The target is an isochorismatase-like domain-containing protein from Microbacteriaceae.

Target sequence: MIDIDAVAALLVVDLQTLTLANARVVPAADLLQRTNELAEAFRARGLPVVIGTSTGTPAGRNAYGAGGRQWPAEALAAPPELSLADDDVRVSRSALSLFAGTDLETMLRANHVTQVVLVGLATSFGVESTARAAYDLGFNVVVVVDAVSDMRAETHENALANVFPVIGAVATTGEVLEALPPLR

Starting minibinder: MIEKLSEMNEEERLESLKEILEELKEDEEATFTPEEFEELLKVVKEDIKDPEIYDLAIKIVIILYKRAKKSGDEELLEIAYEIMSILSKPV

The two are predicted to dock like this:
């Protein structure tokens, strides 16, 4: 059975209109459904749910050109299928990691979070970067294998097989739900 | 007739994209043929550096994606996914 700490946070990485095009391994519908199930379960237990969004790209150039892109509102929007709550924590950045240039670490520490549970997009980019940063910061990391996705199977499978087990654990949505504390 | 987007200079391309966006907003049934999607893909690959073209391309492709998804047009969806993936890198 997967180990879930007494105070874990769900980190939802970049489930937005533009980024959903990258949900080509686990389909967007399954990704959204499983995210909603996990978020509801975390909220019911008073555990933090963090909705992370990208607003564009960091300043650095890459093989595709200059960085520093800013996305218009149409790209940023959460899809209507994603169930959001008023008490969800919102984190926004132009970076891969949810920790980069944000208050996320401070907020998690203030809430006594010791473990992060990751879902969203893309497995080998925003998800992997966030997982690596969380590990570096001393958090226990769980990546939800059936609630992350990528444009390419090769990069998705490599992260799940070769990266995440070395810096945390990999579990299914069902395994996480089963391991959460009982409601009461 | 009208020159293809990829054969226009940058200023002409920008104005054409603005007009295309307005036409799409005004006509909820308007969409691109596969050839027109391929032209948009070429423009994205060549002009992604220009922030105005980048912004217009995102707005246009999101409208077209939603319409292709509603109609179930898999050929158009695949091209739209490719364009959206390029525009979202690295996410």
């Amino acid at each position: 059975m997967i180990d879930i700490d007494a105070v874990a946070a769900l980190l939802v990485v970049d489930l937005q209109t533009l980024t959903l095009a990258n949900a080509r391994v686990v389909p967007a519908a399954d990704l959204l459904q499983r995210t909603n199930e996990l978020a509801e379960a975390f909220r019911a237990r008073g555990l933090p749910v963090v909705i992370g969004t990208s607003t564009g790209t960091p300043a650095g150039r890459n093989a595709y050109g200059a960085g520093g892109r800013q996305w218009p509102a149409e790209a940023l929007a959460a899809p209507p299928e994603l169930s959001l709550a008023d008490d969800d924590v919102r984190v926004s950045r132009s970076a891969l990691s949810l920790f980069a240039g944000t208050d996320l670490e401070t907020m998690l520490r203030a809430n006594h979070v010791t473990q992060v549970v990751l879902v969203g997009l893309a497995t080998s980019f925003g998800v992997e970067s966030t997982a690596r940063a969380a590990y570096d910061l001393g958090f226990n990391v769980v990546v939800v294998v059936d609630a992350v996705s990528d444009m390419r199977a090769e990069t998705h499978e490599n992260a799940l097989a070769n990266v995440f087990p070395v810096i945390g654990a990999v579990a299914t949505t069902g395994e996480v739900l089963e391991a959460l504390p009982p409601l009461r | 007739m009208i020159e293809k987007l990829s054969e226009m200079n940058e200023e002409e391309r920008l104005e054409s994209l603005k007009e295309i966006l307005e036409e799409l907003k005004e006509d909820e049934e308007a969409t691109f043929t596969p050839e027109e999607f391929e032209e948009l893909l070429k423009v994205v690959k060549e002009d992604i550096k220009d922030p105005e073209i980048y912004d217009l391309a995102i707005k246009i492709v999101i409208i077209l994606y939603k319409r292709a998804k509603k109609s179930g047009d898999e050929e158009l969806l695949e091209i739209a996914y490719e364009i959206m993936s390029i525009l979202s890198k690295p996410v």

All structures and binding changes here are computed predictions, unconfirmed by measurement.

Round 1. Gain, loss or no change from K49F+I62F?

Prediction: Loss. On binder helix 3, Phe62 keeps isoleucine's contacts with target Thr17, Glu74 and Ala75 and adds Leu18. Loop residue 49, however, trades a backbone hydrogen bond to target Arg69 for contact with Gly65, and binder Lys59 leaves target Pro72. Either substitution could be responsible. The starting design remains the running best.

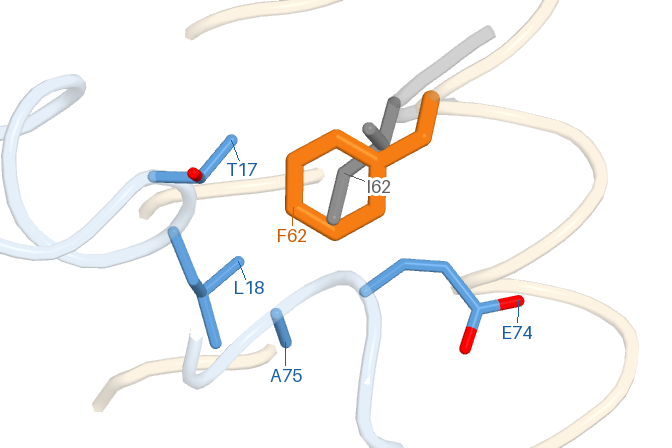
I62F, with the old side chain in gray, the new in orange, and target Thr17, Leu18, Glu74 and Ala75 in blue. Only one of the repeated predictions is pictured each time, with dashes for its possible hydrogen bonds; the text counts only contacts that most of the models share.

Round 2. Is binding expected to diminish in the E78I variant?

Prediction: No, it is about the same. Glu78, on binder helix 4, forms a salt bridge with target Arg24, whereas isoleucine finds no lasting contact. The bridge seems dispensable, as charge pairs competing with water often are. The substitution is not kept.

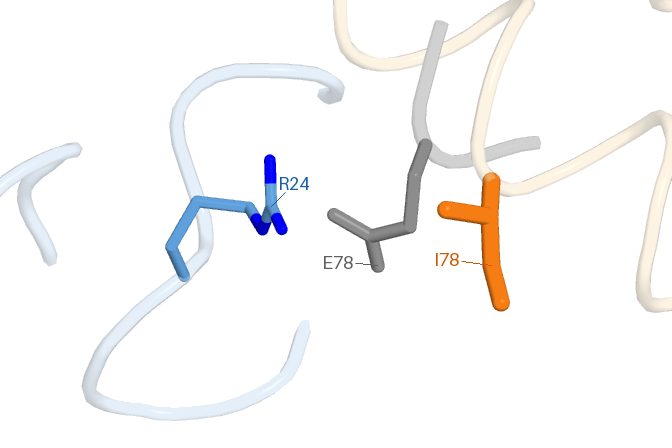
E78I beside target Arg24.

Round 3. Is K49R+K59D+E78F+S88Q favourable or unfavourable for modelled binding?

Prediction: Unfavourable. On helix 4, Gln88 keeps serine's contacts and adds target Thr19 and a hydrogen bond to the Leu18 backbone. Binder Arg49 bonds to target Ala63 instead of Arg69, and position 78 loses its salt bridge. Binder Asp59 largely abandons target Pro72 and Glu74, possibly through charge repulsion, although binder Lys66 now pairs with that glutamate. Nothing carries forward.

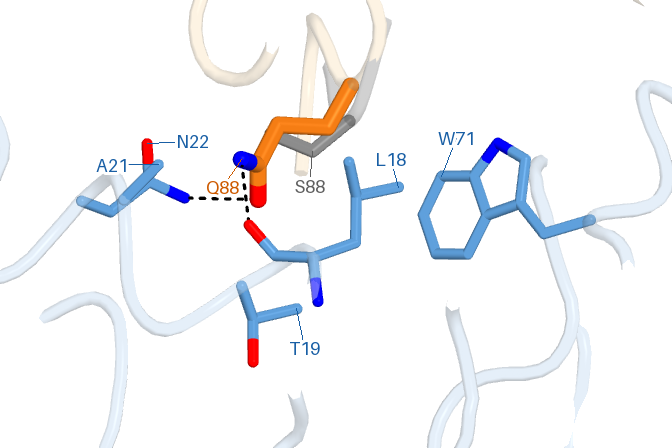
S88Q among target Leu18, Thr19, Asn22 and Trp71.

Round 4. Does S85K+P90M bring a gain, a loss or no change?

Prediction: A large loss. On helix 4, Lys85 gives up serine's hydrogen bond to target Asn22 and reaches Met151, but puts a positive charge near Arg24. In the binder's tail, Met90 exchanges proline's contacts with target Thr57, Leu96 and Phe125 for Tyr64. Repulsion and a looser tail are both plausible causes, and the pair is discarded.

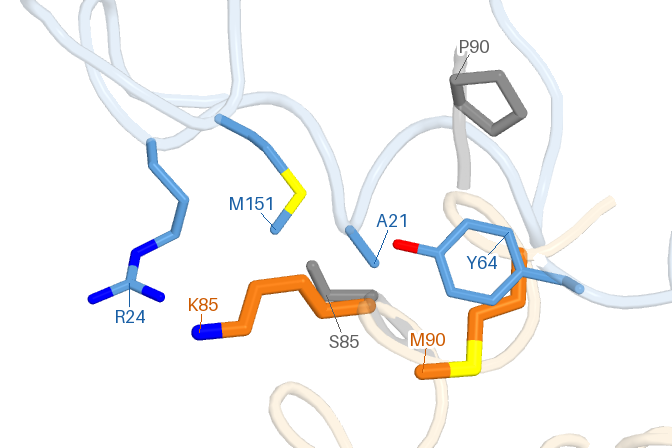
S85K+P90M near target Arg24, Tyr64 and Met151, with the old binder overlaid on the new pose.

Round 5. Does I48A+Y54Q+K89S+P90L diminish predicted binding?

Prediction: Yes. Tyr54, on binder helix 3, lies against target Arg69 and Trp71 and hydrogen-bonds to the latter; glutamine offers only a bond to Arg69. Binder residues 48 and 90 disengage, and residue 89 leaves target Tyr64. Lost packing probably matters, though no substitution is isolated. The starting design stays.

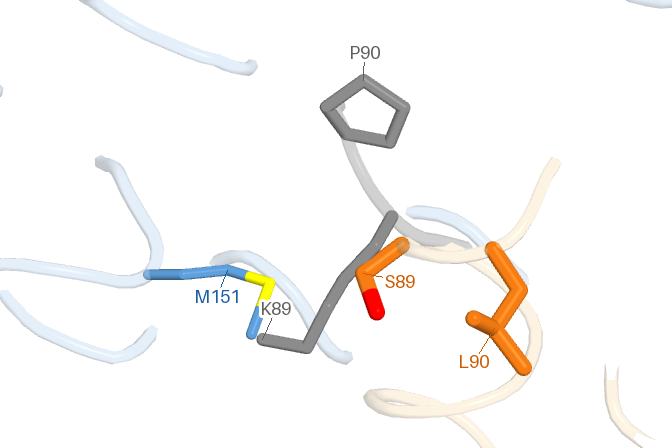
K89S+P90L near target Met151, with the old binder overlaid on the new pose.

Round 6. Is E28P+V91L computed to be favourable or unfavourable?

Prediction: Favourable. At the binder's tip, Leu91 retains target Trp71 and swaps Asp14 and Thr19 for Ser54 and Leu96, perhaps better company for a nonpolar side chain. Binder residue 28 has no stable target contact before or after, but proline might stiffen its loop, so the credit cannot be divided. Both enter the running best.

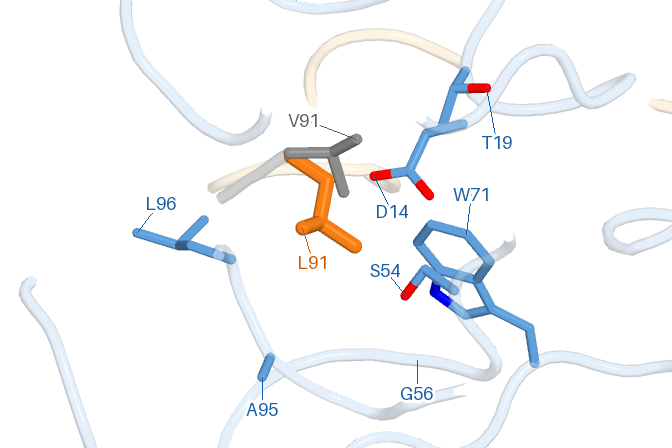
V91L among target Asp14, Thr19, Ser54, Trp71 and Leu96.

Round 7. Gain, loss or no change from L91R?

Prediction: Gain. Arg91 leaves leucine's site, rests against target Tyr64 and makes a backbone hydrogen bond to Arg69. Binder Lys89 moves from target Tyr64 to Asn22 and Phe125, and binder Lys59 picks up target Glu74. This rearrangement apparently outweighs losses that include a salt bridge from binder Lys69 to target Glu81. Arg91 is kept.

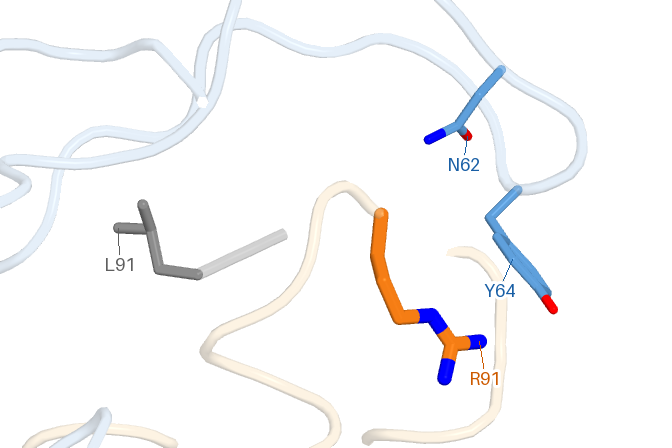
L91R near target Asn62 and Tyr64, with the old binder overlaid on the new pose.

Round 8. Is modelled binding diminished in the K49D variant?

Prediction: Yes, greatly. Binder Lys49 has no persistent target contact in the running best, and aspartate gains a salt bridge to target Arg69. Yet binder Lys89 loses target Asn22 and Phe125. That may cost more than the bridge supplies, though the contacts hardly explain so large a drop. Lys49 stays.

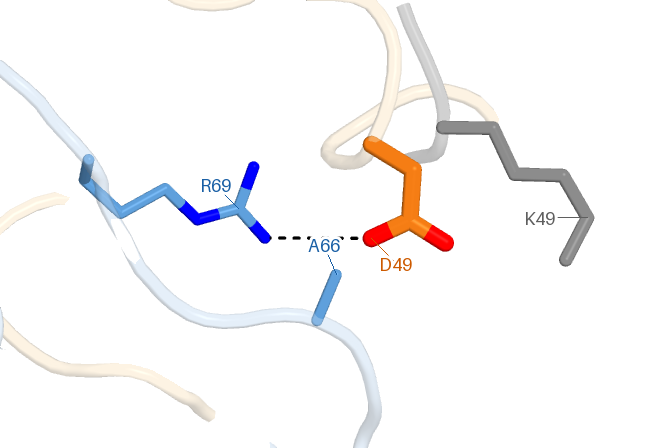
K49D beside target Ala66 and Arg69.

Round 9. Is D47V+K59N+M84V+K89N favourable or unfavourable for predicted binding?

Prediction: Strongly unfavourable. No reliable bound arrangement emerges, so the new contacts are unknown. Beforehand, Met84 on binder helix 4 covers target Leu18 and Ala21, both lysines engage the target, and binder Asp47 only grazes it. Shorter side chains may fail to span the interface. The variant is dropped.

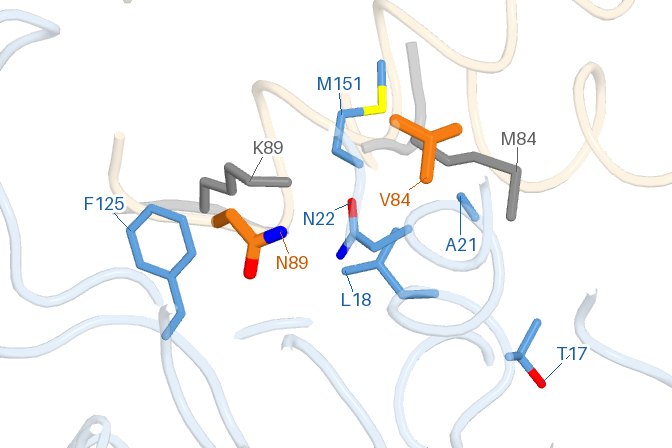
M84V+K89N with target Leu18, Ala21, Asn22 and Phe125.

Round 10. Does D47S+P51I+D55K+L87R give a gain, a loss or no change?

Prediction: A large loss. The binder cannot be placed with confidence. In the running best, which stands, Asp55 meets target Pro72, while binder Asp47, Pro51 and Leu87 make little or no contact. Arginine at 87 might bring charge too near target Leu18 and Trp71 or disturb the binder's fold, but the cause is unresolved.

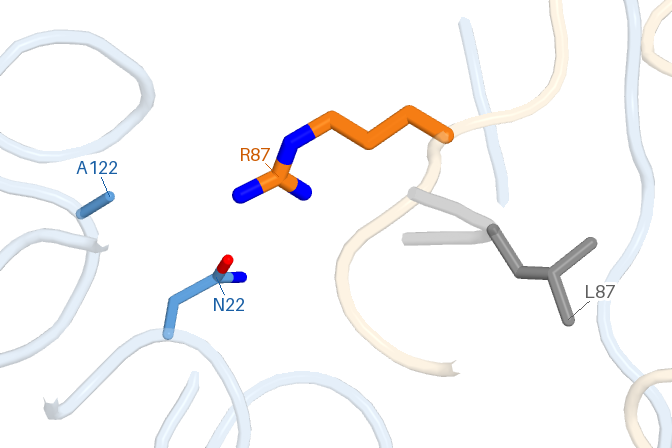
L87R with target Asn22 and Ala122, the variant overlaid on the earlier design's pose.

Round 11. Is binding expected to weaken with D47W+Y54W+I58F+S88I?

Prediction: Yes, severely. Every substitution adds bulk, and the modelled complex is too uncertain to read. Binder Tyr54 and Ser88 lose hydroxyls suited to their hydrogen bonds with target Trp71 and Asn22, while a ring replaces binder Ile58, which lies against target Pro72. Crowding is a reasonable guess. None is retained.

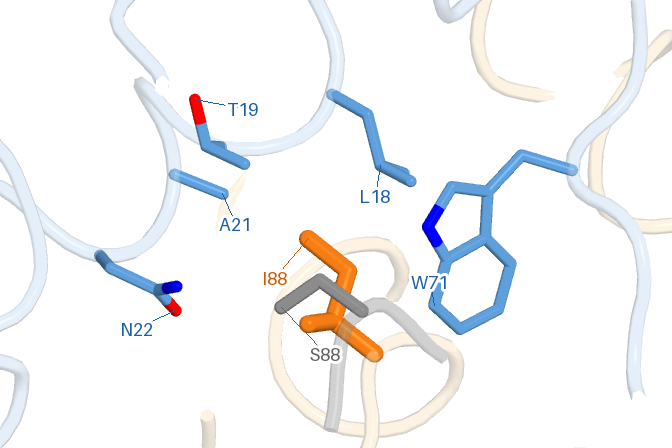
S88I among target Leu18, Thr19, Asn22 and Trp71.

Round 12. Does I48L+K49D favour or disfavour computed binding?

Prediction: It disfavours it. Binder Leu48 preserves the backbone hydrogen bond to target Arg69, which binder Asp49 now merely brushes. The loss is milder than with K49D alone, suggesting that aspartate is the liability and leucine may soften it. The running best is unchanged.

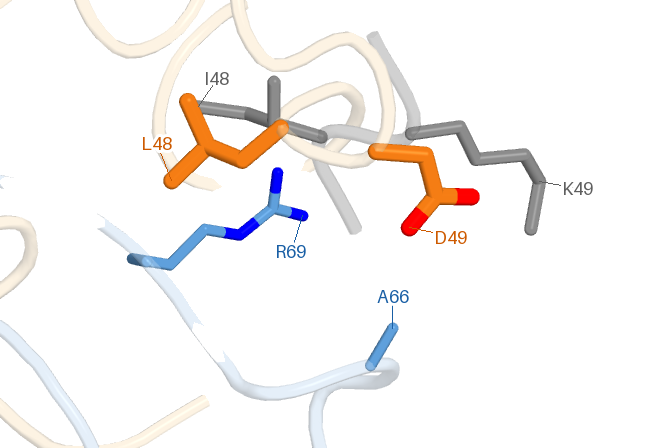
I48L+K49D beside target Ala66 and Arg69.

Round 13. Gain, loss or no change from I48L+D55S+S85I+K89L?

Prediction: Gain. Binder positions 85 and 89 both trade hydrogen bonds to target Asn22 for wider packing. Isoleucine spreads across target Ala21, Asn22, Arg24 and Met151, and leucine covers Phe125 and Met151. Binder Leu48 keeps its backbone bond, while Ser55 eases away from target Pro72. Burying nonpolar surface is a likely explanation, although no substitution is tested alone. All four join the running best.

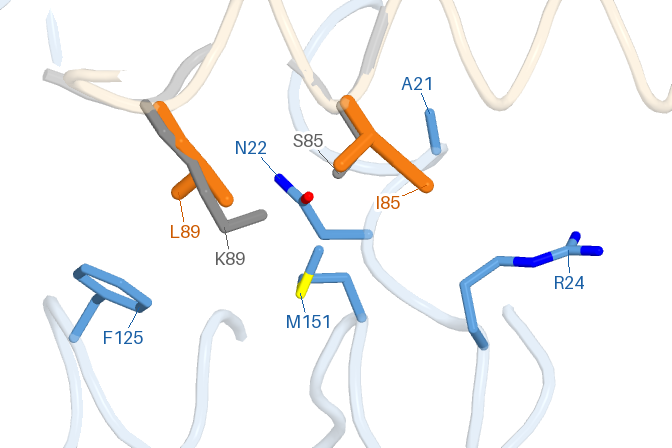
S85I+K89L with target Ala21, Asn22, Arg24, Phe125 and Met151.

Round 14. Is predicted binding diminished in the L89Y variant?

Prediction: No, it is essentially unchanged. Tyrosine meets target Phe125 and Met151 as leucine does, and binder Ile58 adds contact with target Trp71. The patch appears to accept either an aliphatic or an aromatic partner. Leu89 remains.

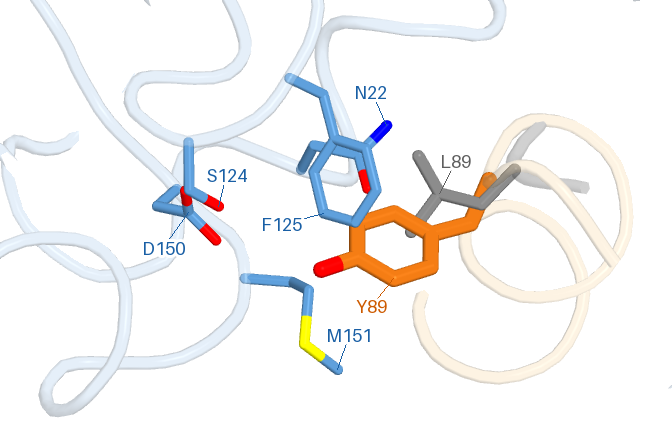
L89Y beside target Phe125 and Met151.

Round 15. Is F32L+D47S+K59R+R91V favourable or unfavourable for modelled binding?

Prediction: Unfavourable. Binder Arg59 adds a salt bridge to target Glu74, but residue 91 leaves target Tyr64 for Asp14, Thr19, Ser54 and Trp71, and binder Leu89 slips from target Phe125 to Tyr64. Binder Leu32 and Ser47 make no lasting contact. The shifted tail is a suspect, consistent with round 7, and the set is rejected.

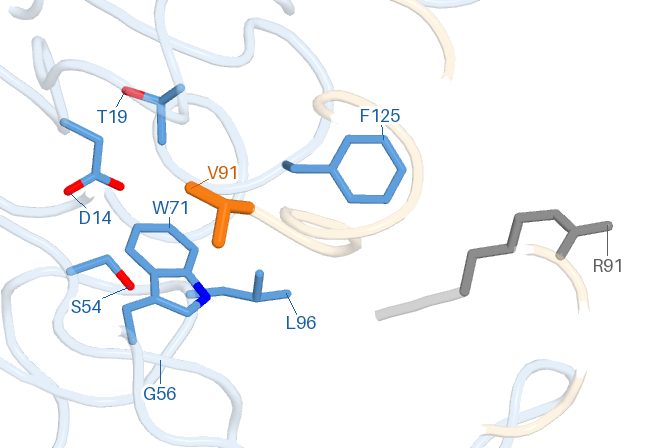
R91V near target Asp14, Thr19, Ser54 and Trp71, with the old binder overlaid on the new pose.

The best design overall comes from round 13 and carries E28P+I48L+D55S+S85I+K89L+V91R. It is predicted to bind far better than the start, through a confidently modelled interface.

Final sequence: MIEKLSEMNEEERLESLKEILEELKEDPEATFTPEEFEELLKVVKEDLKDPEIYSLAIKIVIILYKRAKKSGDEELLEIAYEIMIILSLPR

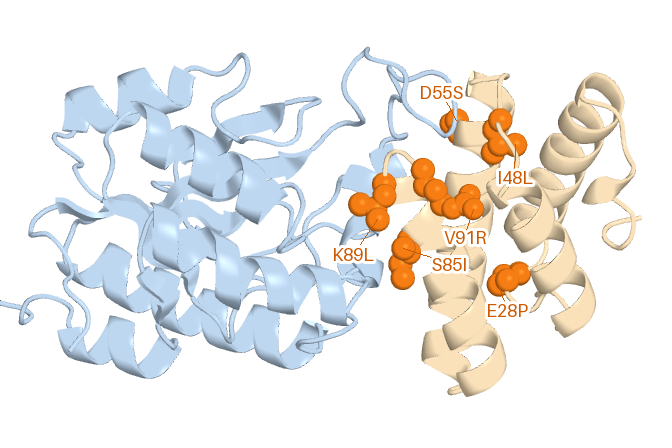
The final complex, with the target in pale blue, the binder in pale orange and side chains that differ from the start as orange spheres.

The predictions favour a binder whose helix 4 and tail present mostly nonpolar side chains: Tyr81, Met84 and Ile85 over target Leu18, Ala21 and Arg24, and leucine or tyrosine at 89 against target Phe125 and Met151. Small, polar Ser88 supplies a hydrogen bond to target Asn22. The tail fares best with Pro90, whose backbone bonds to target Asn62, and with arginine at 91 against target Tyr64, the only gain traced to a single substitution.

On helix 3, the favoured design keeps aromatic Tyr54 against target Arg69 and Trp71, and the carbon chains of binder Ile58, Lys59 and Ile62 along target Pro72, Glu74 and Ala75. Binder residue 48 holds target Arg69 through a backbone hydrogen bond.

The predictions argue against aspartate at binder position 49. Less certainly, since these substitutions come in groups, they disfavour positive charge at 85 or 87, larger residues at 88, shorter ones at 59 or 84, and replacing Pro90. Salt bridges are a poor guide here: removing one costs little, and adding one does not assure a predicted gain.